The starting design is a 121-residue nanobody against a THIF-type NAD/FAD binding fold domain-containing protein from Petrosaviidae. Its three CDR loops rest on a largely helical surface. All structures here are computed models, and every effect on binding is a computational prediction, not an experimental measurement.

Target sequence: MGGGGGAEEELTAQETALYDRQIRVWGVDAQKRLSKAHVLVCGMNGTTTEFCKNIVLAGVGSLSLMDDHLVTEDDLNANFLIPHDESIYGGRSRAEVCCESLKDFNPMVRVAVEKGEPSLVFFIGLGVRIRST

Starting nanobody: QVQLQESGGGLVQAGGSLRLSCAASGRISIIPSMGWYRQAPGKERELVATIRRSGITNYADSVRGRFTIARDNAKNTVYLQMNSLNPEDTAVYYCNAQDPGGPFGPAENYWGQGTQVTVSS

Residues are numbered sequentially along each chain, not by an antibody scheme. In CDR1, Ile30 lies against target Leu18, Asn106 and Pro107, and Pro32 against target Asp104 and Phe105. In CDR2, Arg52, Arg53 and Ser54 gather around target Asp104, while Ile56 meets target Ile88. In CDR3, Pro100 touches target Leu57 and Phe105, Pro103 touches target Gln22, Trp26 and Ala58, and Phe104 covers part of the target helix bearing Trp26.

Substitutions are always in the nanobody. Each mutant is built on and compared with the baseline, the best design up to that point.

## Ser29Thr/Arg52Met

Ser29 has no steady target contact, whereas Arg52 forms a salt bridge with target Asp104 and a hydrogen bond to target Ser101. The modelled interaction gets weaker, and the mutant cannot be placed with confidence. Losing the positive charge is a plausible cause, though the two substitutions are not separated.

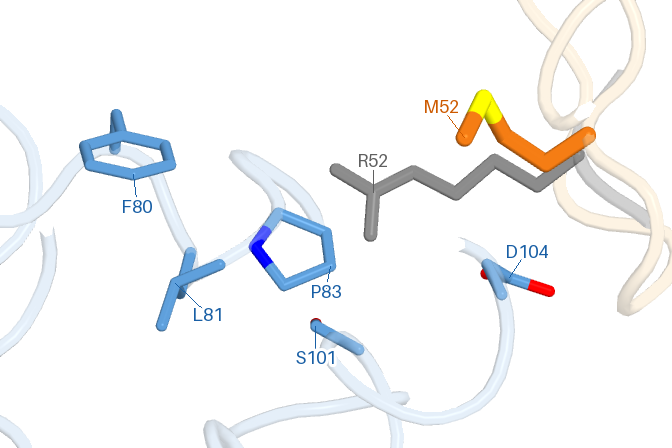
Arg52Met near target Pro83, Ser101 and Asp104, with the old side chain in gray, the new one in orange and target residues in blue. Here and below, any dashes link polar atoms that lie close in one sampled model; a bond that most other predictions lack is treated as absent in the text.

## Arg52Phe

This mutant changes only the arginine that pairs with target Asp104 and Ser101. It is predicted to be strongly deleterious, and no reliable pose emerges. A rigid, uncharged ring probably makes a poor neighbour for the aspartate.

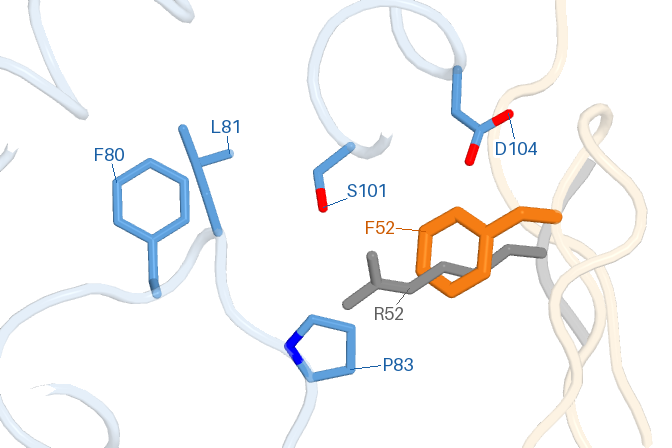
Arg52Phe with target Pro83, Ser101 and Asp104.

## Ser54Asn

Ser54 in CDR2 hydrogen-bonds to target Asp104 through both backbone and side chain. With asparagine, the modelled interaction gets weaker and the pose becomes uncertain. Asparagine can also donate hydrogen bonds, so its greater size or different geometry may be the difficulty.

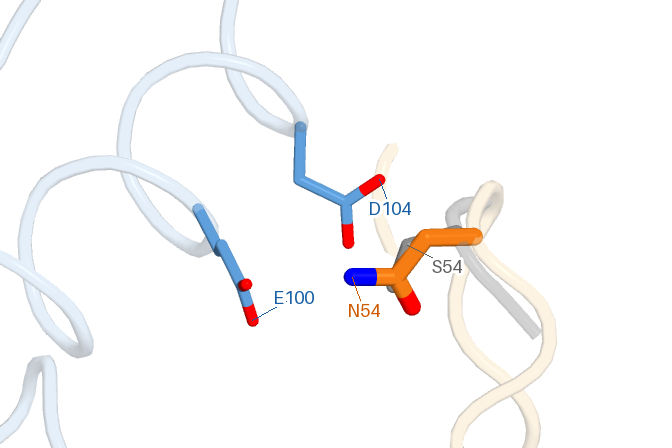
Ser54Asn beside target Glu100 and Asp104.

## Arg52Glu/Pro100Arg/Gly102Phe

Arg52 supplies the salt bridge to target Asp104. In CDR3, Pro100 rests on target Leu57 and Phe105, and Gly102 grazes that leucine. The combination is predicted to be strongly deleterious, leaving no trustworthy pose. Reversing the charge beside an aspartate could be responsible, as could putting bulky residues into a compact loop.

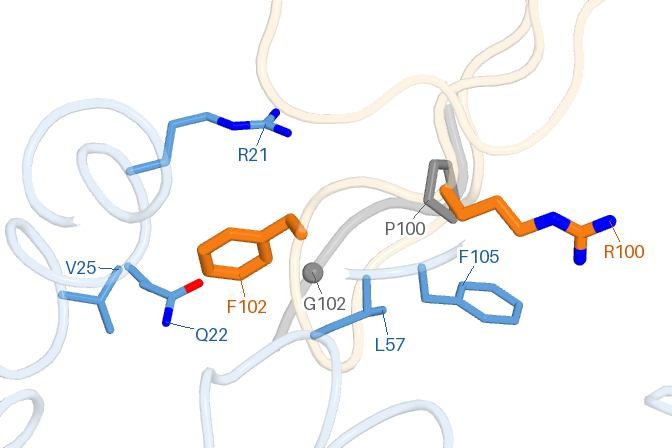
Pro100Arg and Gly102Phe with target Arg21, Gln22, Val25, Leu57 and Phe105.

## Ile30Gly/Phe104Tyr

Ile30 covers target Leu18, Asn106 and Pro107, and the nanobody's Phe104 lies on target Arg21, Gln22, Val25 and Trp26. The modelled interaction gets much weaker, without a dependable placement. Glycine removes nonpolar surface, while tyrosine adds a hydroxyl that may be awkward to bury. Either could explain the loss.

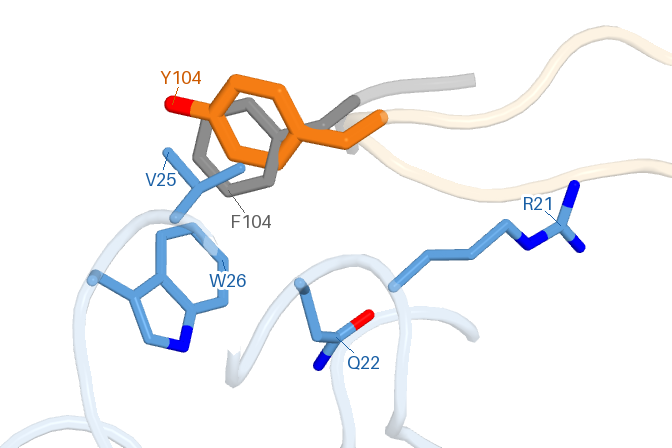
Phe104Tyr against target Arg21, Gln22, Val25 and Trp26.

## Ser29Gly/Ser54Val

Ser29 makes no lasting contact, and Ser54 is hydrogen-bonded to target Asp104. This pair is predicted to be strongly deleterious, and the binding mode is unresolved. Together with Ser54Asn, it suggests that position 54 has little room for larger side chains, although glycine may also loosen CDR1.

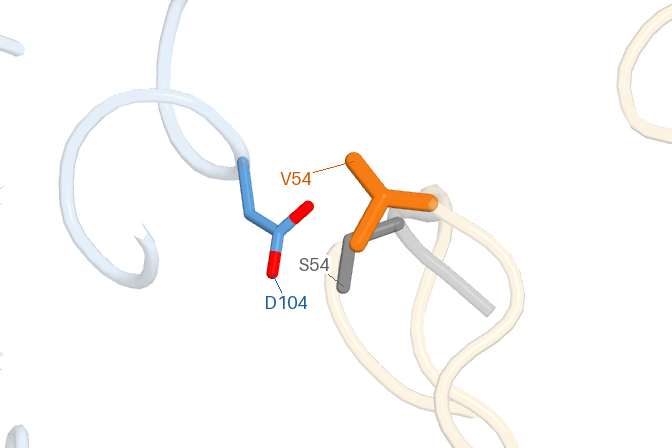
Ser54Val next to target Asp104.

## Gly105Leu

Gly105 in CDR3 only brushes target Arg21. The modelled interaction gets stronger with leucine, and this mutant becomes the baseline. Leu105 now packs against the arginine, probably using the nonpolar stretch of its long side chain, which glycine leaves largely uncovered.

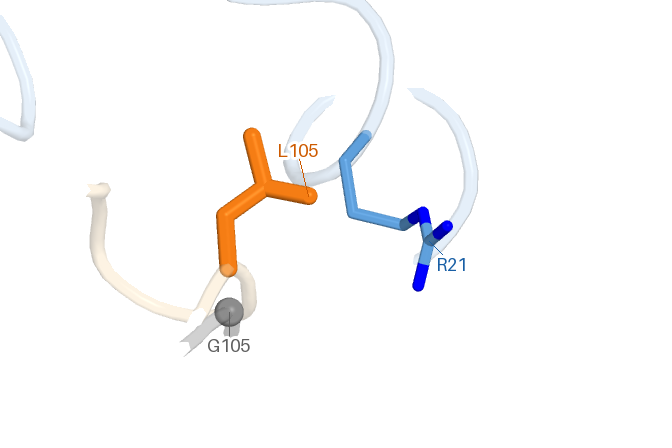
Gly105Leu beside target Arg21.

## Leu105Glu

Glutamate replaces the leucine resting on target Arg21. The substitution is predicted to be neutral, so the baseline keeps leucine. Glu105 still lies against the arginine but forms no salt bridge, and Ile30 loses touch with target Asn106. Covering Arg21 seems to matter more than matching its charge.

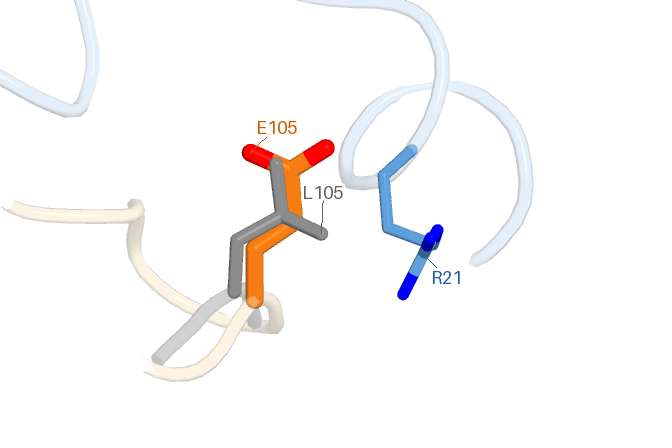
Leu105Glu beside target Arg21.

## Ile56Val

Ile56 in CDR2 leans on target Ile88. Shortening it to valine leaves the modelled interaction about the same, and isoleucine stays. Val56 keeps the contact, suggesting that the extra carbon contributes little.

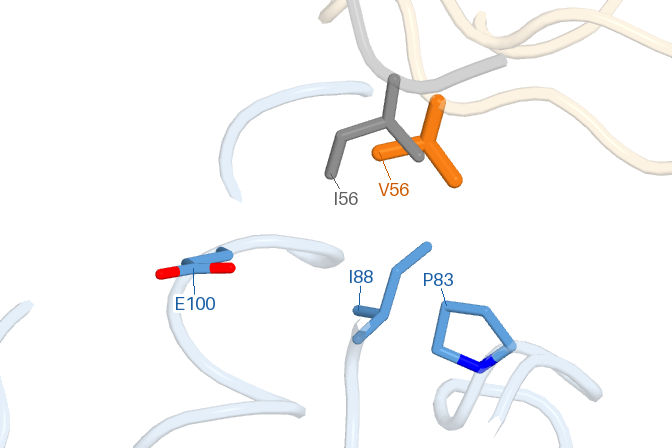
Ile56Val with target Pro83, Ile88 and Glu100.

## Ile56Arg

The same isoleucine, in nonpolar contact with target Ile88, now becomes arginine. The predicted effect is deleterious. Arg56 still touches Ile88 and gains a salt bridge with target Glu100, but it also comes close to target Arg92. Repulsion and the cost of shedding water may outweigh the new ion pair.

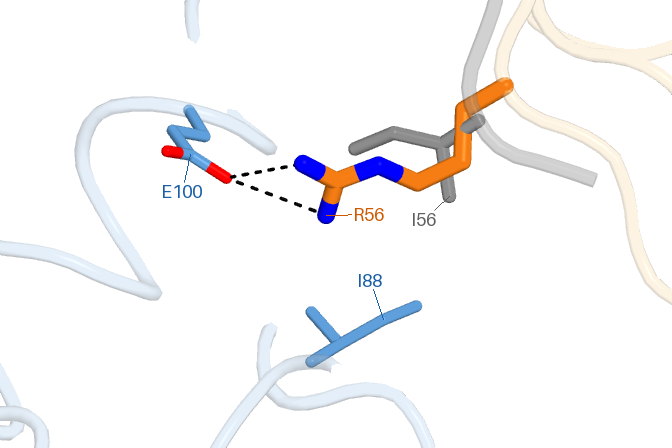
Ile56Arg with target Ile88 and Glu100.

## Ile30Leu/Arg52Tyr/Arg53Val

Ile30 sits on target Leu18, Asn106 and Pro107. In this baseline, Arg52 engages target Pro83, Ser101 and Asp104, and Arg53 also lies against the aspartate. The modelled interaction gets much weaker, with no credible pose. Removing both positive charges around Asp104 is the likeliest explanation, but the individual effects are unknown.

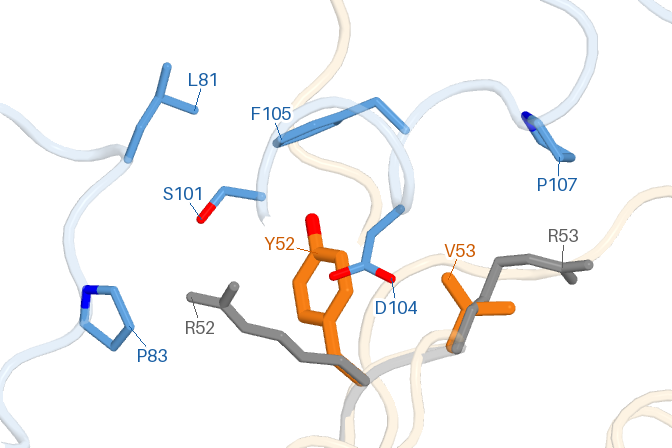
Arg52Tyr and Arg53Val overlaid on the baseline pose, with target Pro83, Ser101, Asp104, Phe105 and Pro107.

## Ile30Phe/Ile31Leu

Ile30 contacts target Leu18, Asn106 and Pro107, while its CDR1 neighbour Ile31 has no steady partner. The pair is predicted to be beneficial and joins Leu105 in the baseline. Phe30 keeps the old contacts and reaches target Met108, so the ring may cover this mostly nonpolar patch more fully. Leu31 makes no lasting contact, but an effect on loop shape cannot be excluded.

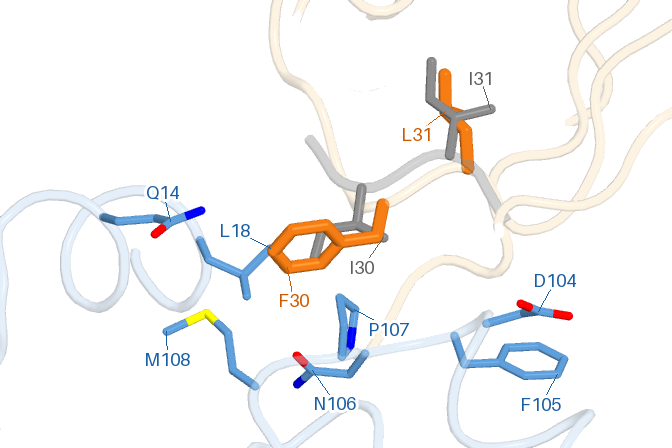
Ile30Phe and Ile31Leu with target Leu18, Asn106, Pro107 and Met108.

## Arg53Leu/Pro100Asn

Arg53 lies against target Asp104, and Pro100 against target Leu57 and Phe105. Replacing both makes the modelled interaction much weaker. The old contacts persist, Leu53 adds target Pro107, and Asn100 hydrogen-bonds to the backbone of target Phe105.

Elsewhere, Phe30 trades target Met108 for target Phe105. The nanobody's Phe104 gains a backbone hydrogen bond to target Asn54 but loses target Gln22 and Val25. Losing the proline may reshape CDR3, and losing the arginine may reduce attraction to the aspartate. Neither is tested alone.

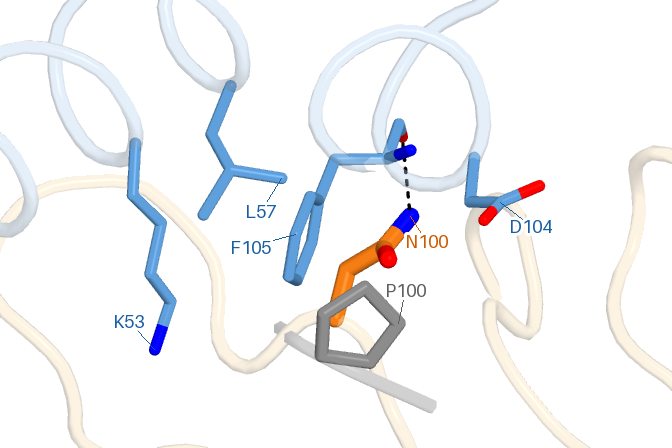
Pro100Asn with target Lys53, Leu57, Asp104 and Phe105.

## Leu105Gly

Leu105, which covers target Arg21, returns to glycine. The modelled interaction gets weaker. Gly105 scarcely reaches the arginine, and although neighbouring Phe104 picks up contact with it, that apparently does not compensate. This supports the value of a side chain at position 105.

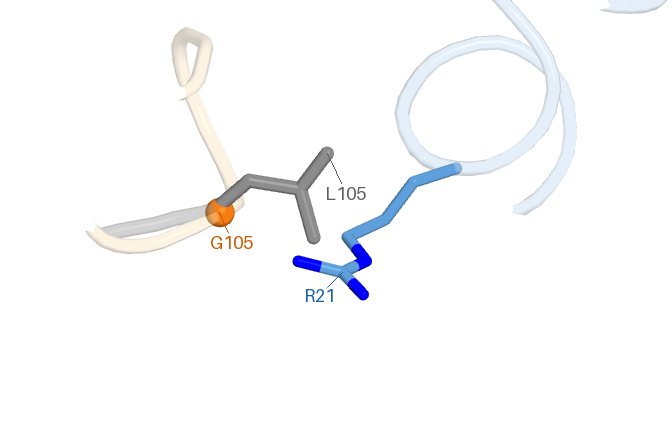
Leu105Gly beside target Arg21.

## Ser54Asp

In the current baseline, Ser54 hydrogen-bonds to target Asp104 through its backbone. Aspartate here is predicted to be strongly deleterious. The backbone bond survives and Arg53 gains contact with target Pro107, but Asp54 presses against the target aspartate. Charge repulsion probably adds to the apparent dislike of larger residues at this position.

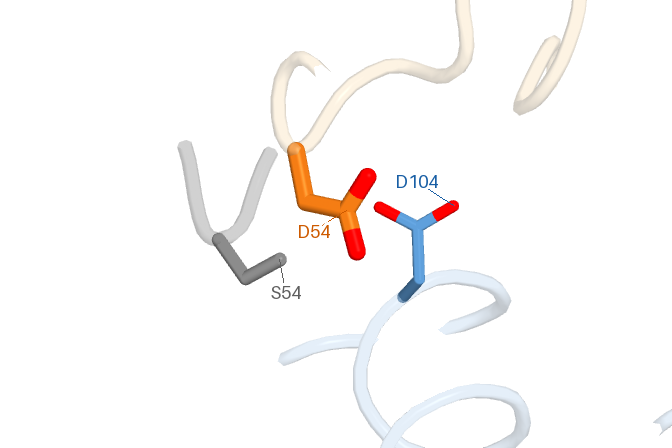
Ser54Asp next to target Asp104.

## Ile28Pro/Ser29Val/Arg52Lys

In CDR1, Ile28 and Ser29 only graze target Leu18. Arg52 holds its salt bridge to target Asp104 and its hydrogen bond to target Ser101. The modelled interaction gets stronger, and all three substitutions enter the baseline.

Pro28 settles against target Ala17, while Val29 still just brushes Leu18. Lys52 only skims target Pro83 and Asp104, so the salt bridge appears dispensable in this setting. Proline may steady CDR1 while lysine preserves a useful charge, but the contacts do not fully explain the gain, and no single substitution can take the credit.

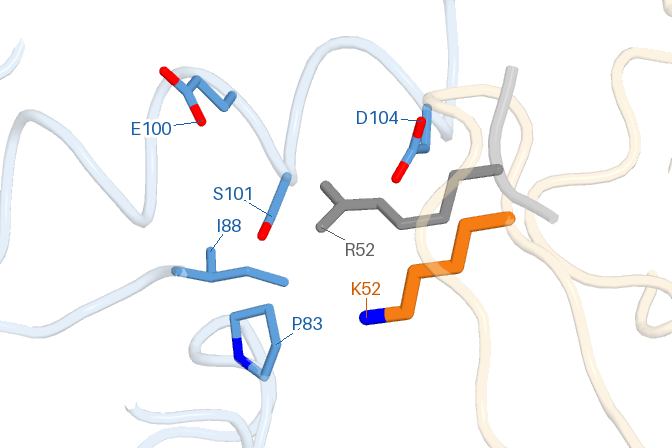
Arg52Lys with target Pro83, Ile88, Glu100, Ser101 and Asp104.

## The resulting design

The best design overall carries Ile28Pro/Ser29Val/Ile30Phe/Ile31Leu/Arg52Lys/Gly105Leu. Its modelled interaction is much stronger than that of the starting design, and its interface is predicted with confidence.

Final nanobody: QVQLQESGGGLVQAGGSLRLSCAASGRPVFLPSMGWYRQAPGKERELVATIKRSGITNYADSVRGRFTIARDNAKNTVYLQMNSLNPEDTAVYYCNAQDPGGPFLPAENYWGQGTQVTVSS

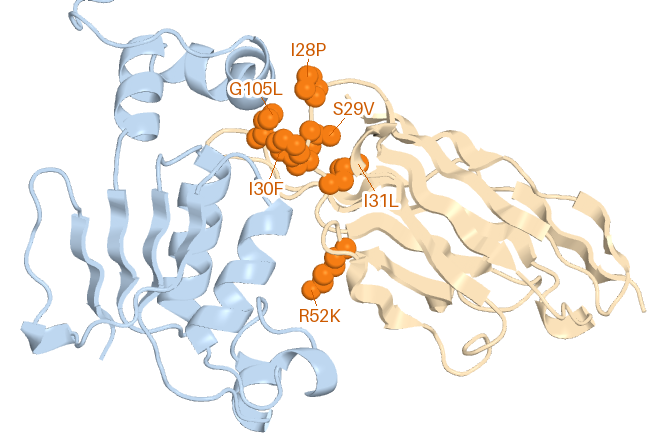
The final complex, with the target in pale blue, the nanobody in pale orange and side chains that differ from the start as orange spheres.

## What the predictions favor

The predictions favor broad nonpolar coverage from CDR1 and CDR3. In CDR1, the best design places Phe30 on target Leu18, Pro107 and Met108, Pro28 on target Ala17, and Pro32 on target Asp104 and Phe105. In CDR3, it retains Pro100 on target Leu57 and Phe105, with Pro103 and Phe104 around target Trp26. Pro32 and Pro103 are never varied, and positions 28, 30, 100 and 104 change only in combinations, so their individual preferences are tentative. Position 105 benefits from a side chain that covers target Arg21, with leucine and glutamate serving about equally.

In CDR2, the models favor small, uncharged Ser54 with its backbone bonded to target Asp104, and a positive residue at position 52, even without a salt bridge. Arg53 is worth keeping, on less direct evidence. Isoleucine or valine at position 56 suits target Ile88.

The choices to avoid, by these predictions, are uncharged or acidic residues at position 52, larger or acidic ones at 54, arginine at 56 and glycine at 105.